# Recognition of an anti-sigma factor antagonist by a nanobody

The target is an anti-sigma factor antagonist from *Dactylosporangium*.

Target sequence: MNSDRRSGSGLTITAAAGPGGVVLVASGALDYHSSEHFAAAVNEAFADGAAELVAELSALSYCDSSGVAALVRAHKQAMREGRRFVVRNPDTTLSRVLALTGLDSVLTIEH

Starting nanobody, numbered sequentially along the chain: DVQLQASGGGSVQAGGSLRLSCVASQNITGLMVPGWYRQVPGSQRERVALIPHDDSLYAGSVEGRFTISRDNAKNSIYLQMNNLKPEDSAVYYCRAVNGDAYWGQGTQVTVSS

Predicted complex (target, then binder):
Amino acid sequence: MNSDRRSGSGLTITAAAGPGGVVLVASGALDYHSSEHFAAAVNEAFADGAAELVAELSALSYCDSSGVAALVRAHKQAMREGRRFVVRNPDTTLSRVLALTGLDSVLTIEH
Amino acid sequence: DVQLQASGGGSVQAGGSLRLSCVASQNITGLMVPGWYRQVPGSQRERVALIPHDDSLYAGSVEGRFTISRDNAKNSIYLQMNNLKPEDSAVYYCRAVNGDAYWGQGTQVTVSS
Repeated sequence: MNSDRRSGSGLTITAAAGPGGVVLVASGALDYHSSEHFAAAVNEAFADGAAELVAELSALSYCDSSGVAALVRAHKQAMREGRRFVVRNPDTTLSRVLALTGLDSVLTIEH
Repeated sequence: DVQLQASGGGSVQAGGSLRLSCVASQNITGLMVPGWYRQVPGSQRERVALIPHDDSLYAGSVEGRFTISRDNAKNSIYLQMNNLKPEDSAVYYCRAVNGDAYWGQGTQVTVSS
């Protein structure tokens, strides 16, 4: 098991194989305490050669401004490296924030 | 409700610089995705720069020339605008989300050639 002991942040990430690369299933809170944990998981997936990285957020219960920043950083990293980053199944609250801020025209969002 | 007060607009010649300020009535660390937008009469407001926490995103037309920043102690968000061009002329609005979207009053930026 590749569990990260730093996950005392209230975020749990499980990596699974996906059609184009890696799916990171995130549960709990994506916030200022956990954003580095998320970033580390993204870095690991891209370092392992994933062409596409999906952040599956259906089990995510909380996302604040630091969490949104972590999604933006993953997007920017994917663009720098010629990879694809997808945000999948954001909840109603996060979807509203992304729409109101116009980030839904920057991020690739799927449901 | 969040109240946002934007200031710092003015008239400059092309190539000049301006710094916009936006002061929030609440602690800005609790605001989702603060940012700056602009509007030319007859057009929709367009996104200029966002600062979700300590990261930043820019419209392509301003990247490399504008810098968004924040000062949490002053509940303030700033837009440093360098190498201004006539097409940057617009009313600039700060914006934040806290459940709903909240807009500041606009501040006019006019860049003459």

All structures and binding outcomes here come from prediction, and none has been measured.

## 1. V33H

Val33, in the nanobody's CDR1, rests against target Thr101. With histidine in its place, predicted affinity falls sharply. No reliable binding mode emerges, possibly because a larger, polar ring fits poorly where a compact hydrocarbon sat.

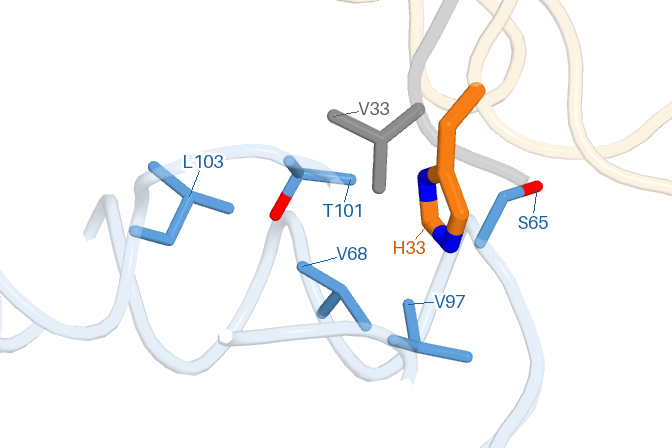
V33H, with the old side chain in gray, the new one in orange, and target Ser65, Val68, Val97, Thr101 and Leu103 in blue. The close-ups each come from a single predicted structure, whose polar contacts are dashed; the discussion ignores those that don't recur across predictions.

## 2. M32A

This mutation shortens the CDR1 methionine that lies across target Asp64, Ser65 and Val97. The result is a steep fall in predicted affinity, and the complex cannot be modelled with confidence. Alanine is probably too short to span these residues.

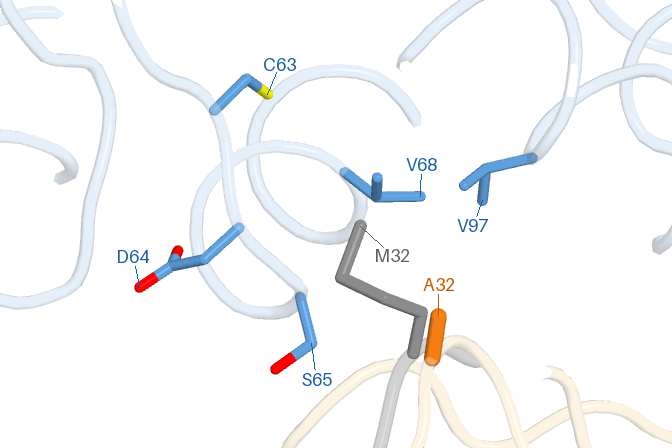
M32A beside target Asp64, Ser65 and Val97.

## 3. D55P and S56D

In CDR2, Asp55 forms salt bridges with target Arg73 and Lys76, while the backbone of Ser56 hydrogen-bonds to that same lysine. When they become proline and aspartate, predicted affinity falls far, leaving no dependable pose. Shifting the carboxylate along by one residue may break the ion pairs, and proline may distort the loop, but the two mutations cannot be judged separately.

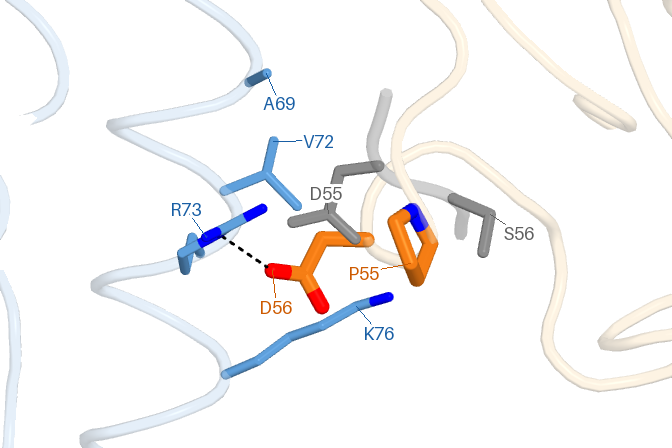
D55P and S56D near target Arg73 and Lys76.

## 4. V33A and D55G

Two nanobody residues shrink together: Val33, which touches target Thr101, and Asp55, which pairs with target Arg73 and Lys76. Predicted affinity falls heavily, and the nanobody's placement becomes uncertain. Lost packing, lost charge or both could be responsible.

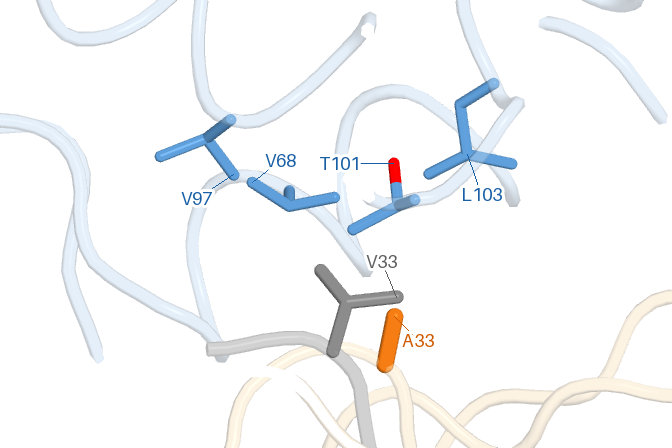
V33A among target Val68, Val97, Thr101 and Leu103.

## 5. A101G

Ala101 of CDR3 only grazes target Leu100. On removal of its methyl group, predicted affinity rises, making this variant the best design so far.

Glycine makes equally little contact. Elsewhere, nanobody His53 gains packing against target Tyr32, and the Val97 residues of the two chains meet. Two hydrogen bonds disappear, from nanobody Tyr37 to the backbone of target Thr101 and from the backbone of nanobody Gly99 to target Arg96. A more flexible CDR3 may let the interface settle differently, though the contacts offer no clear explanation.

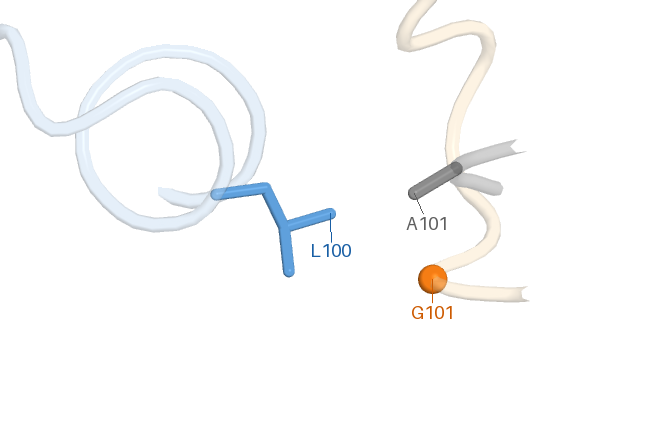
A101G next to target Leu100.

## 6. D55W

With A101G carried forward, tryptophan replaces nanobody Asp55, the partner of target Arg73 and Lys76. Predicted affinity falls sharply, and no convincing complex is found. A bulky, neutral indole cannot form salt bridges and may also crowd the target helix.

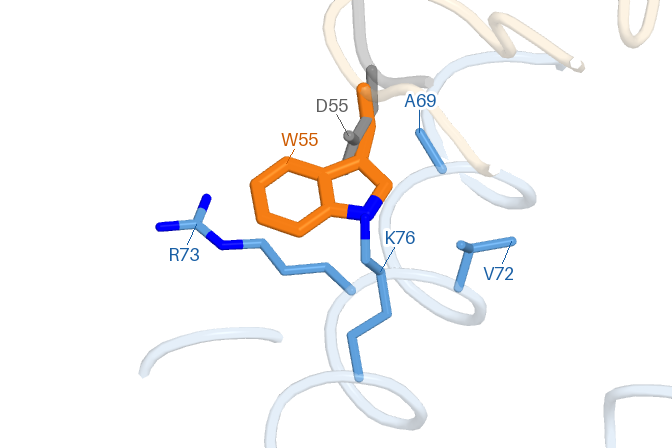
D55W facing target Ala69, Val72, Arg73 and Lys76.

## 7. V33G

Glycine removes the side chain that nanobody Val33 sets against target Thr101. A large fall in predicted affinity follows, with no well-defined pose. Since histidine also fares badly here, the site appears to need a nonpolar group of about valine's size.

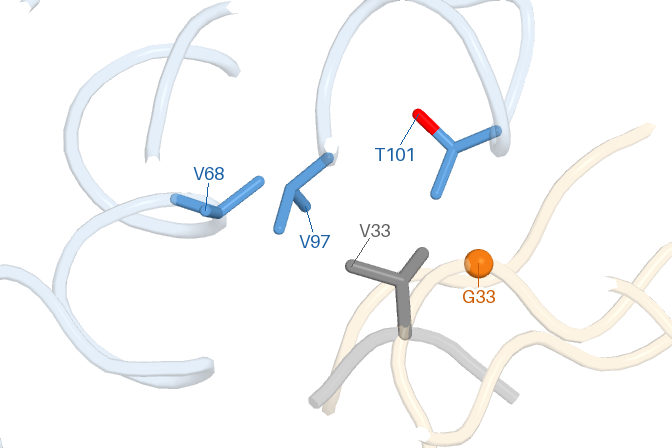
V33G near target Val68, Val97 and Thr101.

## 8. L57R

Leu57 of CDR2 nestles against target Val72 and Val106. Arginine at this position makes predicted affinity fall steeply. The binding geometry is unresolved, but pressing a charged group onto two valines would probably strip away its water with little compensation.

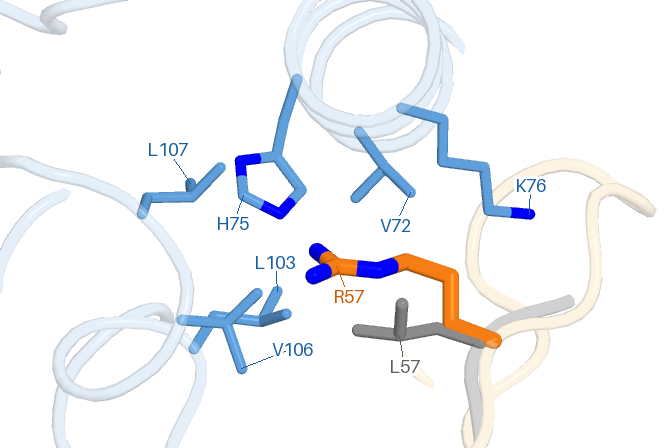
L57R, overlaid on the earlier design's pose, near target Val72, Lys76 and Val106.

## 9. H53L

His53 of CDR2 contacts target Tyr32, Ser65 and Ser66, and hydrogen-bonds to the last of these. Predicted affinity falls when it becomes leucine. The new side chain merely brushes target Ser66, Ala69 and Arg73, suggesting that a flat, polar ring suits this hydroxyl-rich patch better than a branched hydrocarbon.

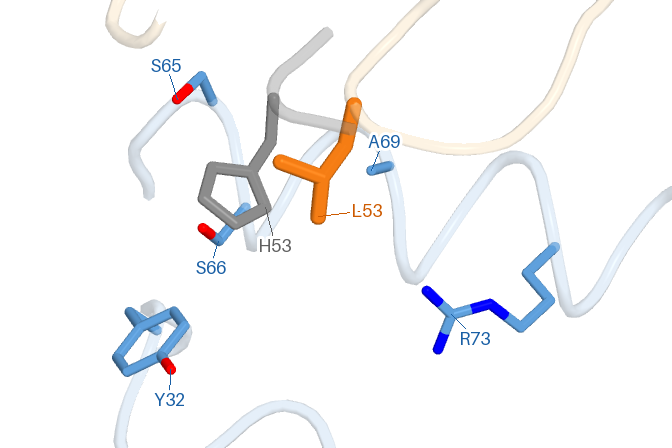
H53L with target Tyr32, Ser65, Ser66, Ala69 and Arg73.

## 10. D55E

Nanobody Asp55, which leans on target Arg73 and bridges to both it and Lys76, is lengthened by one methylene. Predicted affinity rises sharply, and D55E joins A101G in the best design so far.

Glu55 keeps both salt bridges and extends its packing to target Ala69 and Val72, although nanobody His53 loses contact with target Tyr32. The extra carbon probably lets the side chain cover more of the helix while still delivering its charge.

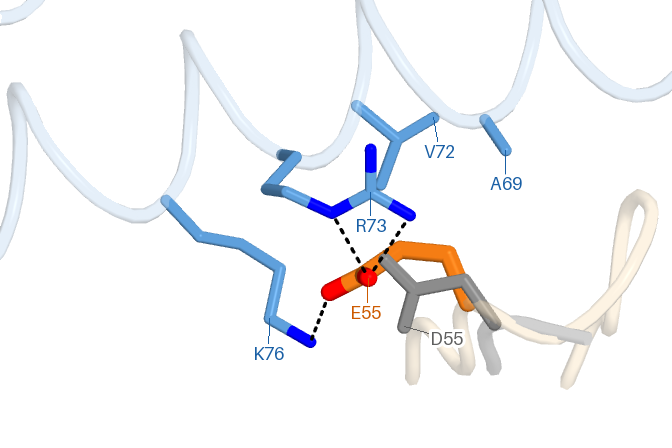
D55E against target Ala69, Val72, Arg73 and Lys76.

## 11. S56T and G99D

Nanobody Ser56 holds target Lys76 through a backbone hydrogen bond, whereas Gly99 of CDR3 now has no persistent partner. With threonine and aspartate at these positions, predicted affinity rises, and both mutations enter the best design so far.

Thr56 preserves the hydrogen bond, and Asp99 makes no lasting contact. Nanobody Val33 gains packing against target Val68, while nanobody Val97 loses contact with target Leu100 and Thr101. These shifts do not clearly explain the gain, and neither mutation can be credited alone.

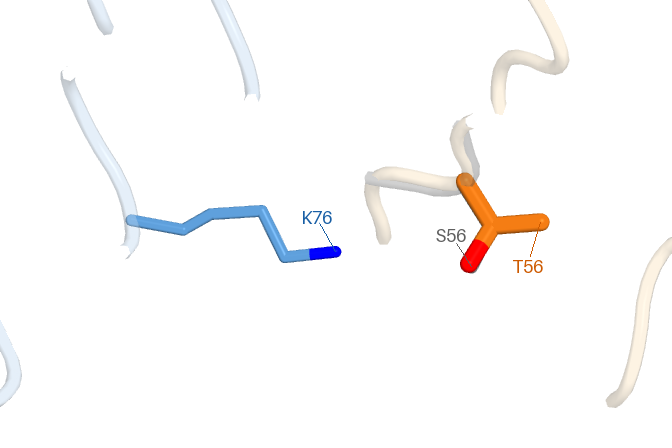
S56T beside target Lys76.

## 12. H53P

In the best design so far, His53 lies against target Tyr32 once more, as well as Ser65 and Ser66. Substituting proline brings a fall in predicted affinity.

Pro53 retains the serine contacts but misses the tyrosine. The backbone of nanobody Val33 gains a hydrogen bond to target Ser65, but nanobody Pro52 parts from target Val68, and nanobody Asp54 loses its salt bridge to target Arg73. Proline may reshape CDR2 in addition to removing a useful aromatic ring.

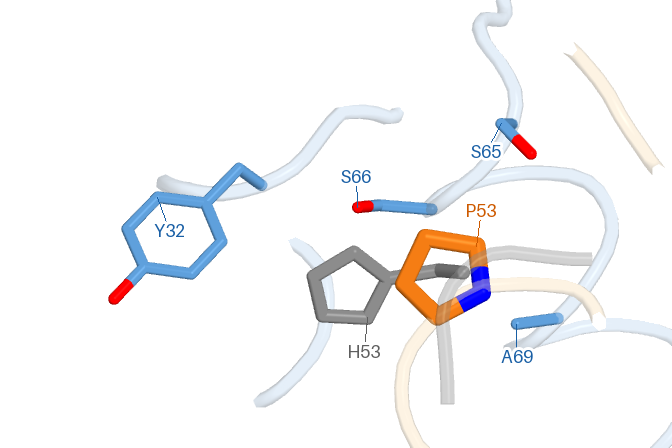
H53P near target Tyr32, Ser65, Ser66 and Ala69.

## 13. M32F and P52A

Phenylalanine replaces nanobody Met32, which touches target Asp64, Ser65 and Val97, and alanine replaces nanobody Pro52, which sits on target Val68 and Ala69. Predicted affinity falls by a wide margin.

Both positions nevertheless keep their partners, and Phe32 adds target Val68 as nanobody Val33 loses it. The contacts alone do not account for so large a fall. The rigid ring may displace its neighbor, or CDR2 may loosen without proline.

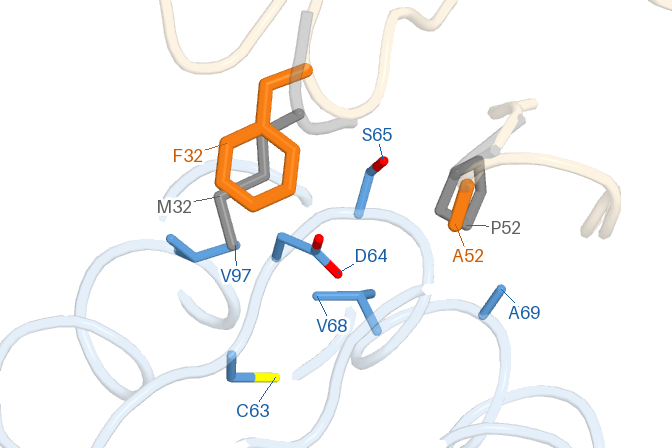
M32F and P52A with target Asp64, Ser65, Val68, Ala69 and Val97.

## 14. P52R

Here nanobody Pro52, seated on target Val68 and Ala69, becomes arginine. Predicted affinity falls greatly, and no trustworthy pose remains. This small nonpolar surface probably cannot accommodate a long cation, especially with target Arg73 nearby.

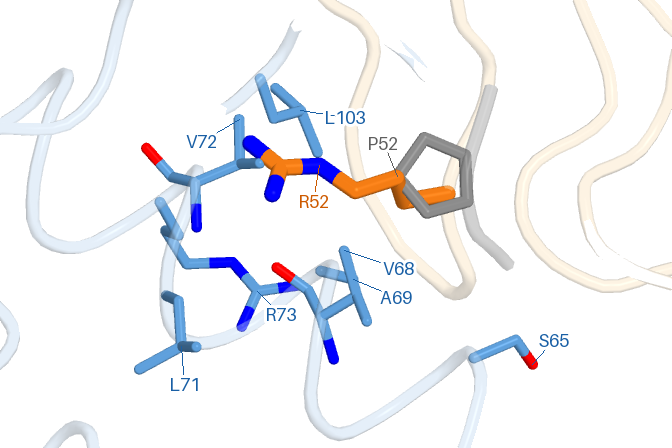
P52R, superimposed on the earlier design's pose, near target Val68, Ala69, Val72 and Arg73.

## 15. D54E and L57R

This variant lengthens nanobody Asp54, a salt-bridge partner of target Arg73, and puts arginine where nanobody Leu57 meets target Val72 and Val106. There is a severe fall in predicted affinity, with no credible docking arrangement. L57R alone had a similar effect on an earlier design and may suffice to explain this one, so the effect of D54E remains unknown.

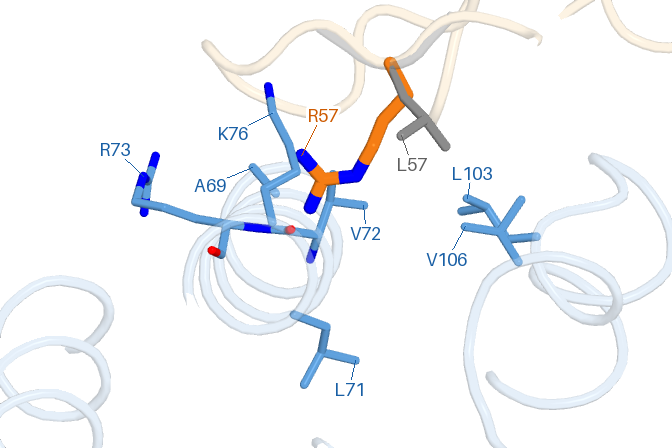
L57R, placed on the earlier design's pose, among target Val72, Arg73, Lys76, Leu103 and Val106.

## 16. T56K

Lysine replaces nanobody Thr56, whose backbone hydrogen-bonds to target Lys76. Predicted affinity is essentially unchanged, and the best design so far keeps threonine. Lys56 makes the same bond, so the tolerance probably reflects an interaction that depends on the main chain.

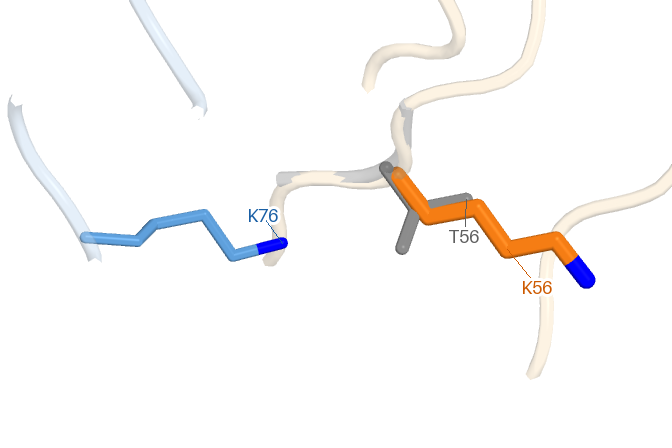
T56K next to target Lys76.

## What this target favors in a binder

The best design overall carries D55E, S56T, G99D and A101G. Its predicted affinity is far above that of the starting nanobody, and its interface is modelled with confidence.

Final sequence: DVQLQASGGGSVQAGGSLRLSCVASQNITGLMVPGWYRQVPGSQRERVALIPHDETLYAGSVEGRFTISRDNAKNSIYLQMNNLKPEDSAVYYCRAVNDDGYWGQGTQVTVSS

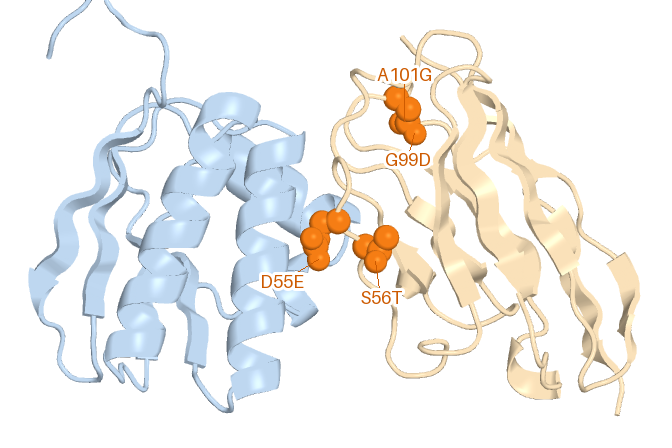
The final complex, with the target in pale blue, the nanobody in pale orange and the mutated side chains as orange spheres.

The predictions favor acidic CDR2 residues facing target Arg73 and Lys76. Nanobody Asp54 pairs with the arginine, while glutamate, the best residue tried at position 55, reaches both charges and packs along the helix.

Around these ion pairs, they favor closely fitted nonpolar side chains on the nanobody: flexible Met32 across target Asp64, Ser65 and Val97, compact Val33 against target Val68 and Thr101, Pro52 on target Val68 and Ala69, and Leu57 on target Val72 and Val106. At position 53, histidine suits the target's tyrosine and serines better than leucine or proline. Nanobody position 56 accepts serine, threonine or lysine, and position 101 prefers glycine to alanine.

The changes they disfavor are removing the acid at position 55, truncating 32 or 33, placing a large polar ring at 33, and bringing arginine onto the nonpolar surfaces opposite 52 and 57.